# Side-chain replacements in a minibinder against a bacterial redox enzyme family protein

The starting design is a 91-residue minibinder that rests its first and fourth helices against a mostly helical surface of its target, a bacterial protein of the iron-containing redox enzyme family.

Target sequence: MNNFTRVVEMTQSEYQHYIGSNALFKLVMSGGLQRQHYIAYLRETYHLVRHTSRALALGGARLRDEHRDLRNWFFEQVQEENGHDLFCIKDLRNLGENPDVILSGHPMSGAWGLVCQNYYLATYGNPAGILGVATATEGLGADFGPAFSKVLTEHYGYASNQITFIKSHAGFDIKHLEEAKRAVNELVQDEETLLDIAHARRMTLKFYNQLFMDVLAEPQVRAQPA

Starting design: MRRYNFKLIAGSKDPKLAGEIYSHAFALLLFSDSPKDRELVSRLANSGIGEAEAKASELEAYVDVADLPPLIKLASRRLIELVRKFVEQSR

The two are predicted to dock like this:
């Protein structure tokens, strides 16, 4: 059994619990998603993904020459992930929102937990644990991105230029997931590191579920009287 | 490896189309409120190429008459369309 399959099996109960019963995804598929939810999703996603390249660069810099191939994977991912926060800004602008206002605050607890874990792994913990983060985040994009892109445009009426983050990740996350899978299978040699990867994946699923719950909790904006 | 190992798309040489099939089938299996829809989706996604058109037709027949939520109907019809395209490319 390869390492990636082991990581997925060790974390399957968390995937089922946090993703398989996810209330935001169910809301999307029921036709009940509101504009405030999508704006909150873009806001919280921005607060997360604006850190991705930096966390990867910090983690890669800590990997010494005995982990040269894993270090190279990190530095390649820095370039691949750089600028992904700009999709969120573009989507907000094309929705007619002001990104400077929407994005001025602090992340809610889900995005905060994701950011804090990523920096912890990058700067203090085992940076190889970021592979577990990648398998979870890229997996979600690959698993739901294509279908949700279609649902958002064909049912909810969003324009293609208003969903560029989800649409781009539907295309890119399949490739990125395969790259992370290969890295886990080929560049992880010891059991302790594999367990660290599984733990980081488990926590990423938990914190991402919290991000989705934070989005779902976004207050509804009342219509103005005529 | 994804959470599901759908037989239909295993070893596909078109990762974009296979990913679209996976995403639609996966979302339906998790979030469709219709057990019949989920069962037919599962049978289709786990079919071989030679039986996929028959399974797509079974799902289509159900979707055409069932009182499914509009988004579940949309996703199911999209899955059928994608599978038929996939089968045609595999000839």
């Amino acid at each position: 059994m390869n390492n990636f399959t082991r990581v997925v099996e060790m974390t399957q109960s968390e995937y089922q619990h946090y993703i398989g019963s996810n209330a935001l995804f169910k809301l999307v598929m029921s036709g009940g998603l509101q504009r405030q939810h999508y704006i909150a999703y873009l806001r919280e996603t921005y607060h997360l993904v604006r850190h991705t390249s930096r966390a990867l660069a910090l983690g890669g810099a800590r990997l010494r020459d005995e982990h040269r191939d894993l270090r190279n994977w990190f530095f390649e991912q820095v370039q691949e992930e750089n600028g992904h926060d700009l999709f969120c800004i573009k989507d907000l602008r094309n929705l007619g929102e002001n990104p400077d206002v929407i994005l001025s605050g602090h992340p809610m607890s889900g995005a905060w937990g994701l950011v804090c874990q990523n920096y912890y792994l990058a700067t203090y913990g085992n940076p190889a644990g970021i592979l577990g983060v990648a398998t979870a985040t890229e997996g979600l994009g690959a698993d739901f991105g294509p279908a949700f892109s279609k649902v958002l445009t064909e049912h909810y009426g969003y324009a293609s230029n208003q969903i560029t983050f989800i649409k781009s990740h539907a295309g890119f996350d399949i490739k990125h997931l395969e790259e992370a899978k290969r890295a886990v299978n080929e560049l992880v040699q010891d059991e302790e590191t594999l367990l660290d990867i599984a733990h980081a994946r488990r926590m990423t699923l938990k914190f991402y579920n919290q991000l989705f719950m934070d989005v779902l909790a976004e207050p509804q904006v009342r219509a103005q009287p005529a | 490896m994804r959470r599901y190992n759908f037989k239909l798309i295993a070893g596909s040489k078109d990762p974009k189309l296979a990913g679209e099939i996976y995403s639609h089938a996966f979302a339906l299996l998790l979030f469709s409120d219709s057990p019949k829809d989920r069962e037919l989706v599962s049978r289709l996604a786990n079919s071989g190429i030679g039986e996929a058109e028959a399974k797509a037709s079974e799902l289509e027949a159900y979707v055409d008459v069932a009182d499914l939520p509009p988004l579940i109907k949309l996703a199911s019809r999209r899955l059928i369309e994608l599978v038929r395209k996939f089968v045609e490319q595999s000839r």

Binder helix 1 lies along target residues Asp143 to Ala147 and reaches Phe25, Lys26 and Met29. Helix 4 meets the target around Met29, Lys150 and His155, and the binder's N-terminal loop lies by target Phe4, Tyr15 and Gln16.

All structures and binding effects here are computed predictions, not laboratory measurements. Each mutant is made from the best design so far, the incumbent, and compared with it.

## The N-terminal loop and the start of helix 4

Binder Arg2 only grazes target Asp143 and Ile174. Does R2A make the design a weaker binder?

Result: No, it is predicted to be a far stronger one, and becomes the incumbent. Ala2 has no lasting contact with the target, so contacts do not explain the gain. Removing a long, charged side chain may let the loop settle more easily.

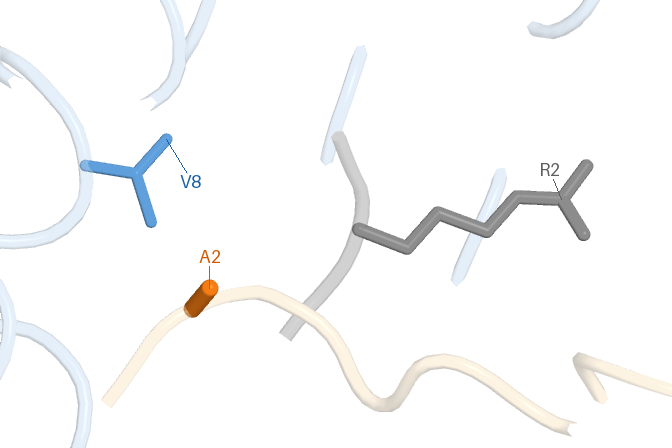
R2A near target Val8, with the old binder laid onto the new pose, the old side chain gray, the new one orange and the target blue. The close-ups each come from a single predicted structure, whose polar contacts are dashed; a bond that most other predictions lack is treated as absent in the text.

Binder Leu71, in helix 4, rests against target Met29, Val151 and His155. Is L71P affinity-enhancing, affinity-reducing or neutral?

Result: Strongly affinity-enhancing in the model, so the incumbent now carries R2A/L71P. Pro71 keeps those partners and adds target Ser30 and Gly31. Binder Pro69 reaches target Ser30, binder Phe31 reaches target Gly20, and binder His24 takes over from Glu20 against target Pro146. Proline often suits a helix's first turn, and its rigidity may seat this end better.

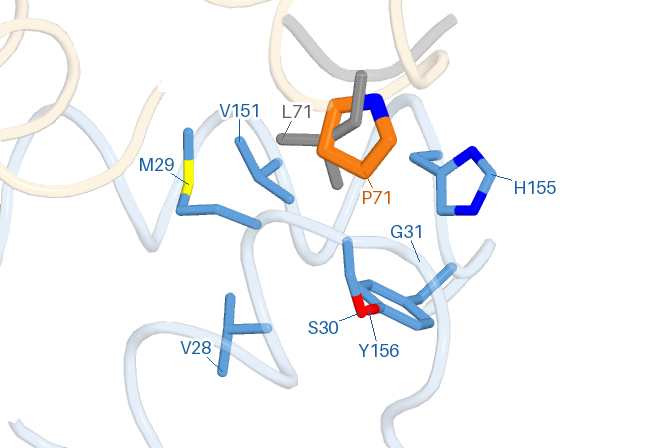
L71P among target Met29, Ser30, Gly31, Val151 and His155.

## The contact faces of helices 1 and 4

Binder Phe31, in helix 1, nestles among target Gly20, Phe25, Lys26, Met29 and Phe144. With F31M, would the binder hold on more firmly?

Result: No, it is expected to hold about as firmly, and the incumbent stays. Met31 keeps every partner but Gly20, suggesting that a long, flexible hydrophobic chain can stand in for the ring on this largely nonpolar patch.

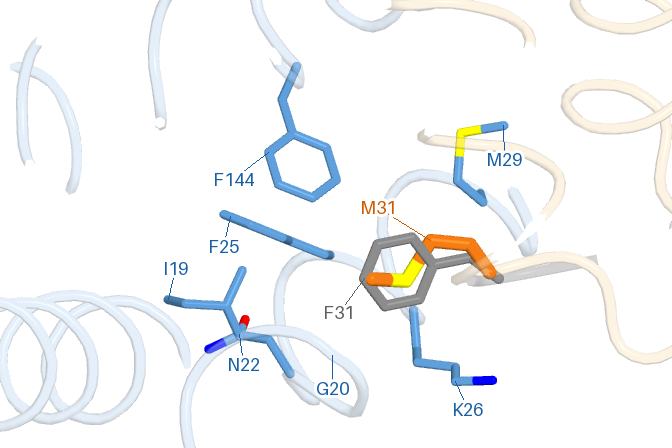
F31M beside target Gly20, Phe25, Lys26, Met29 and Phe144.

Binder Arg78, in helix 4, lies against target Lys150, bringing positive charges together. Does the design bind better with R78T?

Result: No, predicted binding is about the same, and Arg78 stays. Thr78 still touches Lys150 without the like charge, so the repulsion probably costs little.

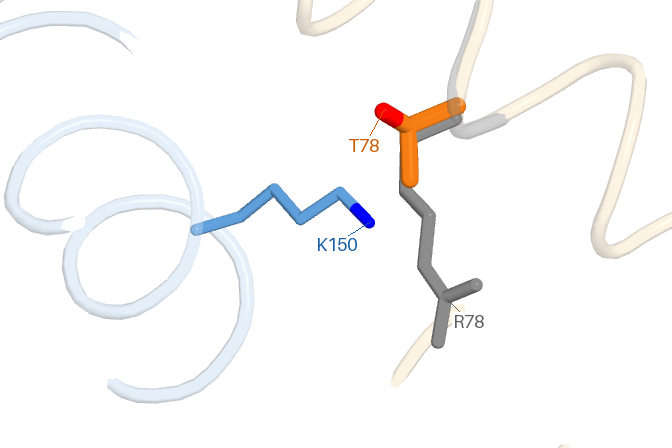
R78T next to target Lys150.

Binder Arg3 has no stable partner in the incumbent, Glu20 brushes target Pro146, and binder Ile72 leans on target Met29. Does R3M/E20F/I72V leave binding better or worse?

Result: Far worse, by prediction, and the mutant is dropped. The model cannot place it reliably, so there are no new contacts to read. A bulky nonpolar ring at position 20 may suit the rim poorly, but no replacement can be blamed alone.

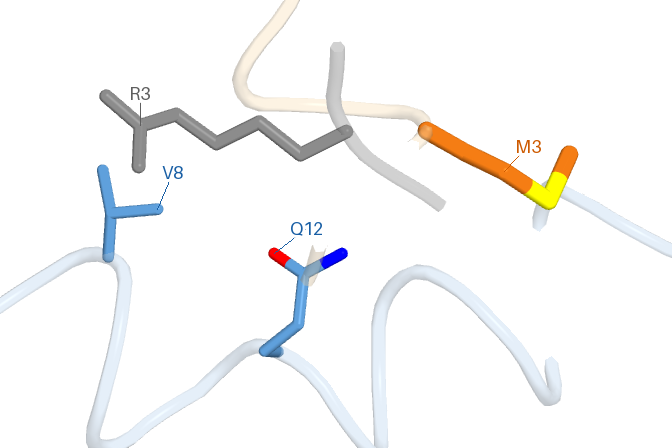
R3M with target Val8 and Gln12.

Binder Ile72 sits in helix 4, against target Met29. Does I72M reduce binding?

Result: No, computed binding holds, and the incumbent is unchanged. Met72 also lies on Met29, apparently trading one hydrophobic contact for a similar one.

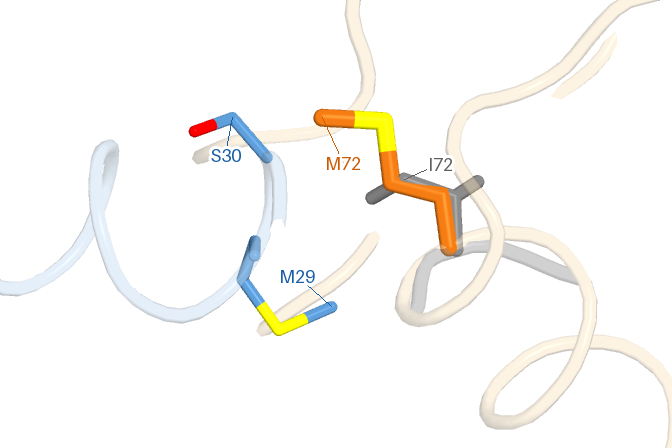
I72M beside target Met29 and Ser30.

Binder Lys16, in helix 1, makes no consistent contact with the target. Does K16I make the design a weaker binder?

Result: No, predicted binding is essentially unchanged, and Lys16 stays. Ile16 just skims target Gly171. The backbone of binder Ala2 gains a hydrogen bond to target Gln12, while binder Tyr22 leaves target Asp143. Position 16 seems too peripheral to matter much.

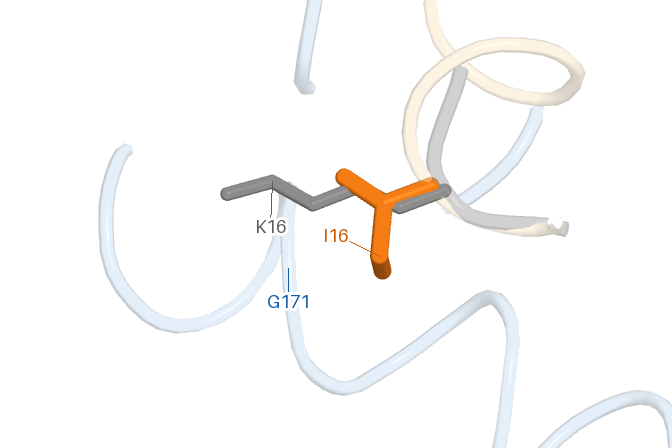
K16I near target Gly171.

Binder Glu20 grazes target Pro146, binder Phe31 covers the patch around target Phe25 and Phe144, and binder Pro71 meets target Met29 to Gly31, Val151 and His155. How should E20L/F31I/P71A be classed: affinity-enhancing, affinity-reducing or neutral?

Result: Sharply affinity-reducing in the model, and it is discarded. No dependable bound arrangement emerges. A branched residue at 31, the loss of proline's rigidity and a nonpolar residue at 20 could each contribute.

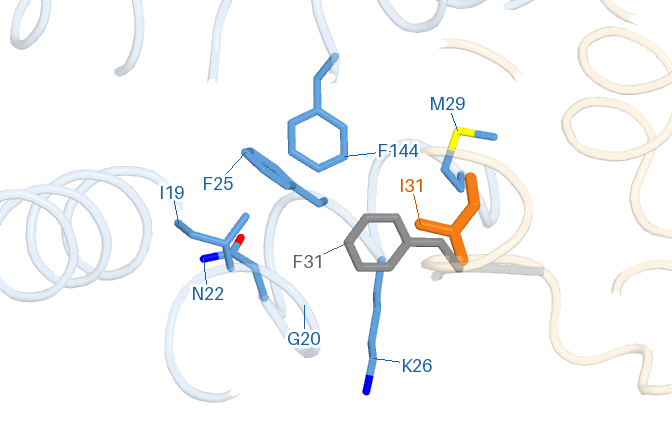
F31I, with the mutant laid onto the earlier design's pose, near target Phe25, Lys26, Met29 and Phe144.

## The middle of helix 1 and the flanking contacts

Binder Met1 lightly touches target Gln16. In helix 1, His24 rests on target Pro146 and Ala147, and binder Leu30 on target Gly20 and Phe144. Would M1S/H24W/L30T give a firmer hold?

Result: No, the predicted hold is far looser, and the incumbent stands. The Ser1 backbone hydrogen-bonds to target Asp143, and Trp24 shifts to target Ala147, Lys150 and Val151. Thr30 keeps Gly20 but loses Phe144. Binder Tyr22 and Phe31 also part from target Asp143 and Gly20, respectively. Shorter, more polar threonine may cover Phe144 poorly, though tryptophan's bulk could also disturb the fit.

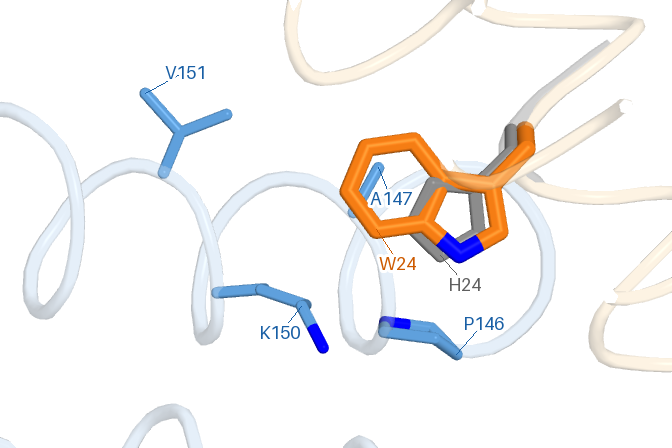
H24W among target Pro146, Ala147, Lys150 and Val151.

Binder Met1 skims target Gln16, binder Arg3 lacks a regular partner, and binder Arg78 adjoins target Lys150. Does the design bind better with M1S/R3E/R78P?

Result: No, it is predicted to bind far worse and is not kept. Its position on the target is uncertain. Because threonine is tolerated at 78, losing arginine is an unlikely cause. Proline well inside helix 4 may break its backbone hydrogen bonding, although the loop replacements cannot be excluded.

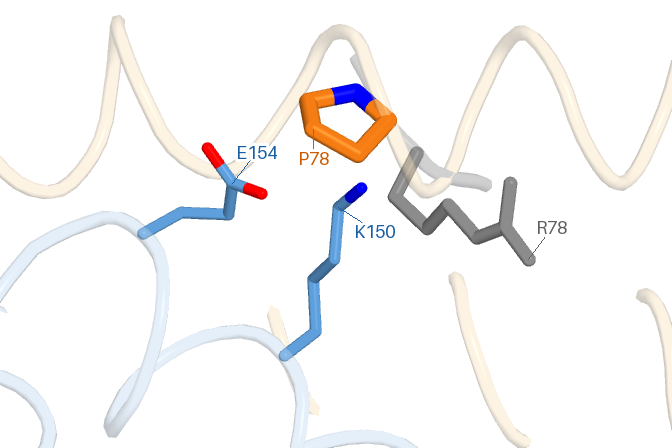
R78P, with the mutant laid onto the earlier design's pose, near target Lys150 and Glu154.

Binder His24 contacts target Pro146 and Ala147, while binder Pro69 and Ile72 touch target Ser30 and Met29, respectively. Does H24F/P69S/I72V leave binding better or worse?

Result: Neither; modelled binding looks about equal, and the incumbent remains. Phe24 adds target Lys150, Ser69 keeps Ser30 and hydrogen-bonds to the backbone of Met29, and Val72 scarcely reaches Met29. Small gains and losses may cancel.

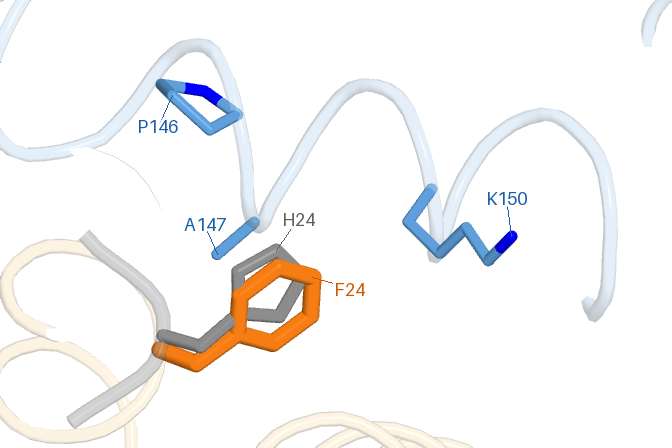
H24F beside target Pro146, Ala147 and Lys150.

Binder Leu30 lies against target Gly20 and Phe144, with binder Pro69 and Ile72 on target Ser30 and Met29. Does L30H/P69V/I72S reduce binding?

Result: Yes, predicted binding falls steeply, and the mutant is set aside. The model finds no convincing placement. Polar residues at 30 and 72 plausibly suit their nonpolar partners poorly, but the replacements are not tested separately.

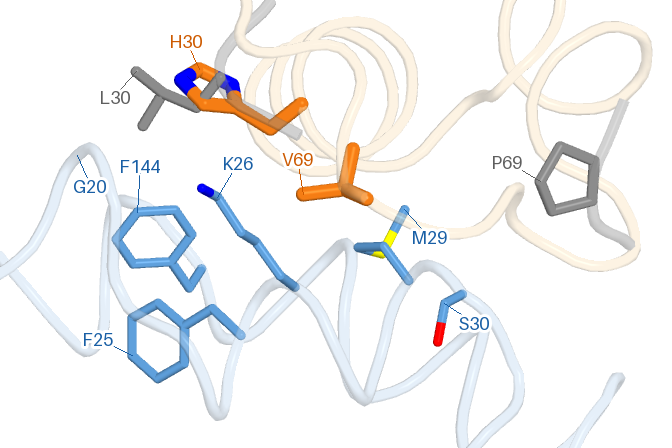
L30H/P69V, with the mutant laid onto the earlier design's pose, near target Gly20, Met29, Ser30 and Phe144.

## Helix 1 around target Phe144 and Pro146

Binder Glu20 makes only glancing contact with target Pro146. Does E20Q make the design a weaker binder?

Result: No, computed binding is about the same, and Glu20 stays. Gln20 settles more closely on Pro146, yet neither that contact nor the charge appears important.

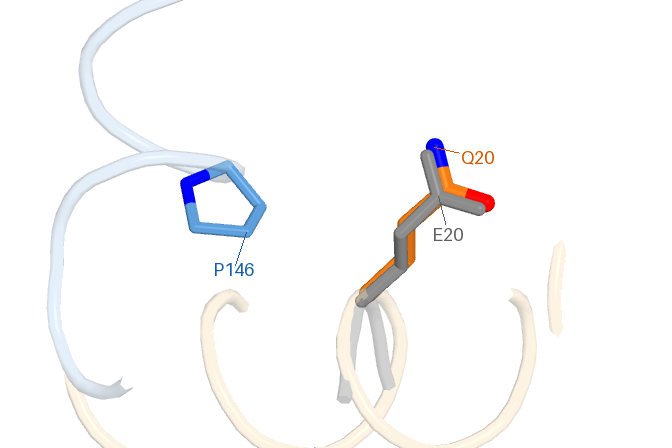
E20Q next to target Pro146.

Binder Phe31 spans target Gly20, Phe25, Lys26, Met29 and Phe144. Is F31V affinity-enhancing, affinity-reducing or neutral?

Result: Affinity-reducing, by prediction, so it is not carried forward. Val31 retains Phe25, Lys26 and Met29 but loses Gly20 and Phe144. Methionine gives up Gly20 without penalty, which points to valine's failure to reach Phe144 as the likely cost.

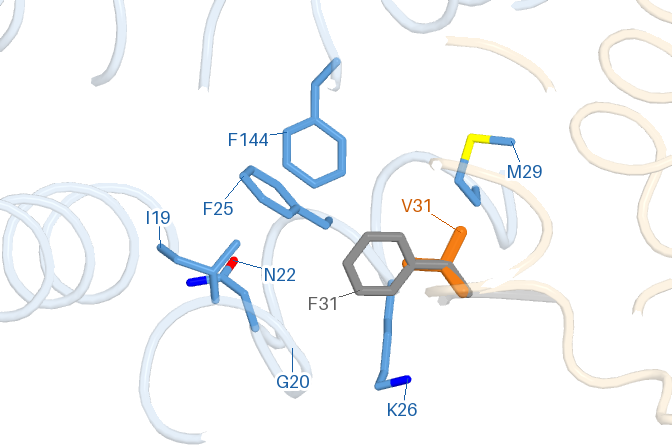
F31V among target Gly20, Phe25, Lys26, Met29 and Phe144.

Binder Arg3 has no settled contact, Phe26 lies across target Tyr15, Asp143 and Phe144, and binder Ile72 meets target Met29. With R3M/F26G/I72L, would the binder hold on more firmly?

Result: No, less firmly in the model, and the incumbent stays. Gly26 loses the ring's contacts. Met3 picks up Tyr15, Leu72 keeps Met29, and the backbone of binder Ala2 hydrogen-bonds to target Gln12. Glycine may leave a gap and loosen helix 1, though its effect is not isolated.

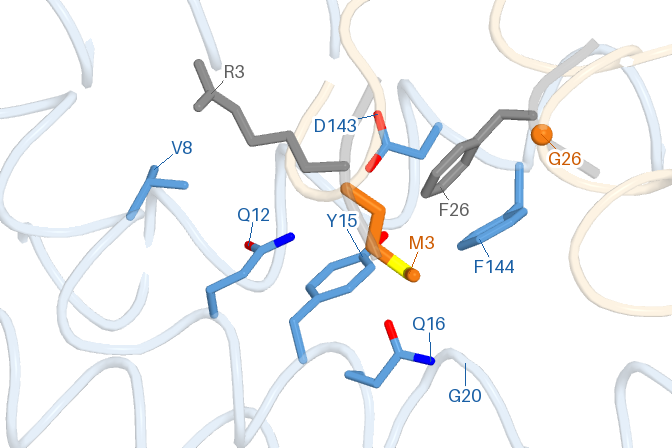
R3M/F26G with target Gln12, Tyr15, Asp143 and Phe144.

Binder Phe26 covers target Tyr15, Asp143 and Phe144, and its neighbour Ala27 only brushes target Phe144, Ala147 and Phe148. Binder Phe31 occupies the patch around target Phe25. Does the design bind better with F26V/A27T/F31M?

Result: Yes, it is predicted to bind better and becomes the incumbent. Val26 keeps only Asp143, but Thr27 fits against target Met29, Phe144, Ala147 and Phe148 and hydrogen-bonds to the Asp143 backbone. Met31 holds target Phe25, Lys26, Met29 and Phe144. Binder Tyr22 gains contact with target Ala142 and a hydrogen bond to Asp143, binder Leu30 reaches target Tyr15, and binder His24 leaves target Pro146. Since F31M alone is neutral, the gain probably involves positions 26 and 27, with threonine perhaps filling space that alanine leaves open. Neither replacement can be credited alone.

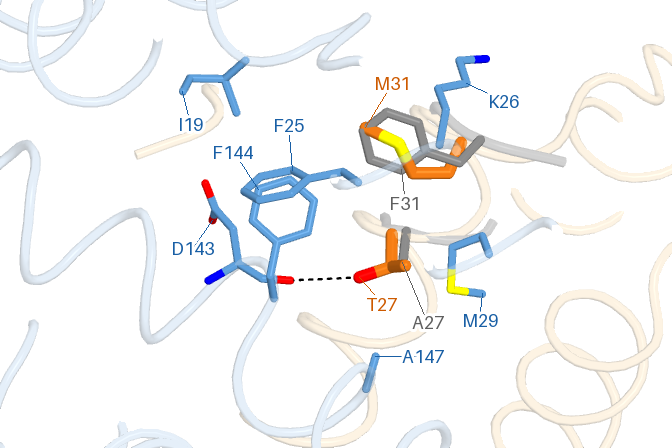
A27T/F31M among target Phe25, Met29, Asp143, Phe144 and Ala147.

## The whole interface

The best design overall carries R2A/F26V/A27T/F31M/L71P. It is predicted to bind far better than the start, with a confidently modelled interface.

Final design: MARYNFKLIAGSKDPKLAGEIYSHAVTLLLMSDSPKDRELVSRLANSGIGEAEAKASELEAYVDVADLPPPIKLASRRLIELVRKFVEQSR

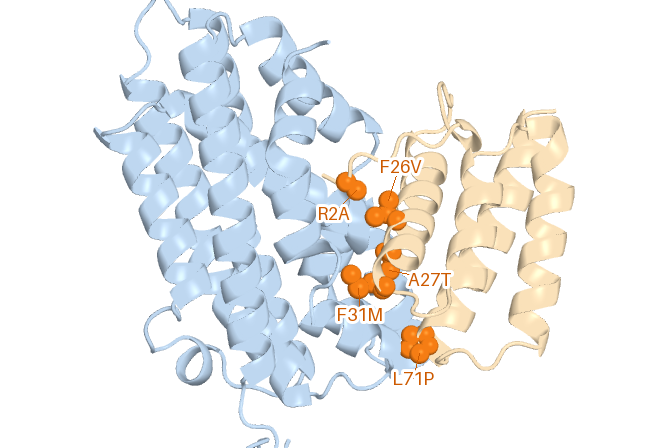
The final complex, with the target pale blue, the binder pale orange and side chains that differ from the start as orange spheres.

The predictions favor a binder whose helix 1 closely covers target Phe144 and Met29. That means leucine at 30 and a long hydrophobic residue, phenylalanine or methionine, at 31. Valine at 26 and threonine at 27 are favored together. Polar contacts surround this core in the final model: binder Ala2, Tyr22, Ser23 and Thr27 hydrogen-bond to target Asp143, and binder Asp33 forms a salt bridge with target Lys26.

The largest predicted gains come from a small residue, alanine, at binder position 2 and from proline at 71, facing target Met29 to Gly31, Val151 and His155. Binder positions 16, 20, 72 and 78 accept the single replacements tried without benefit.

The predictions disfavor shortening binder residue 31 to valine. Less certainly, because these come only in combinations, they argue against polar residues at 30, glycine at 26, large nonpolar residues at 20 and proline deep within helix 4.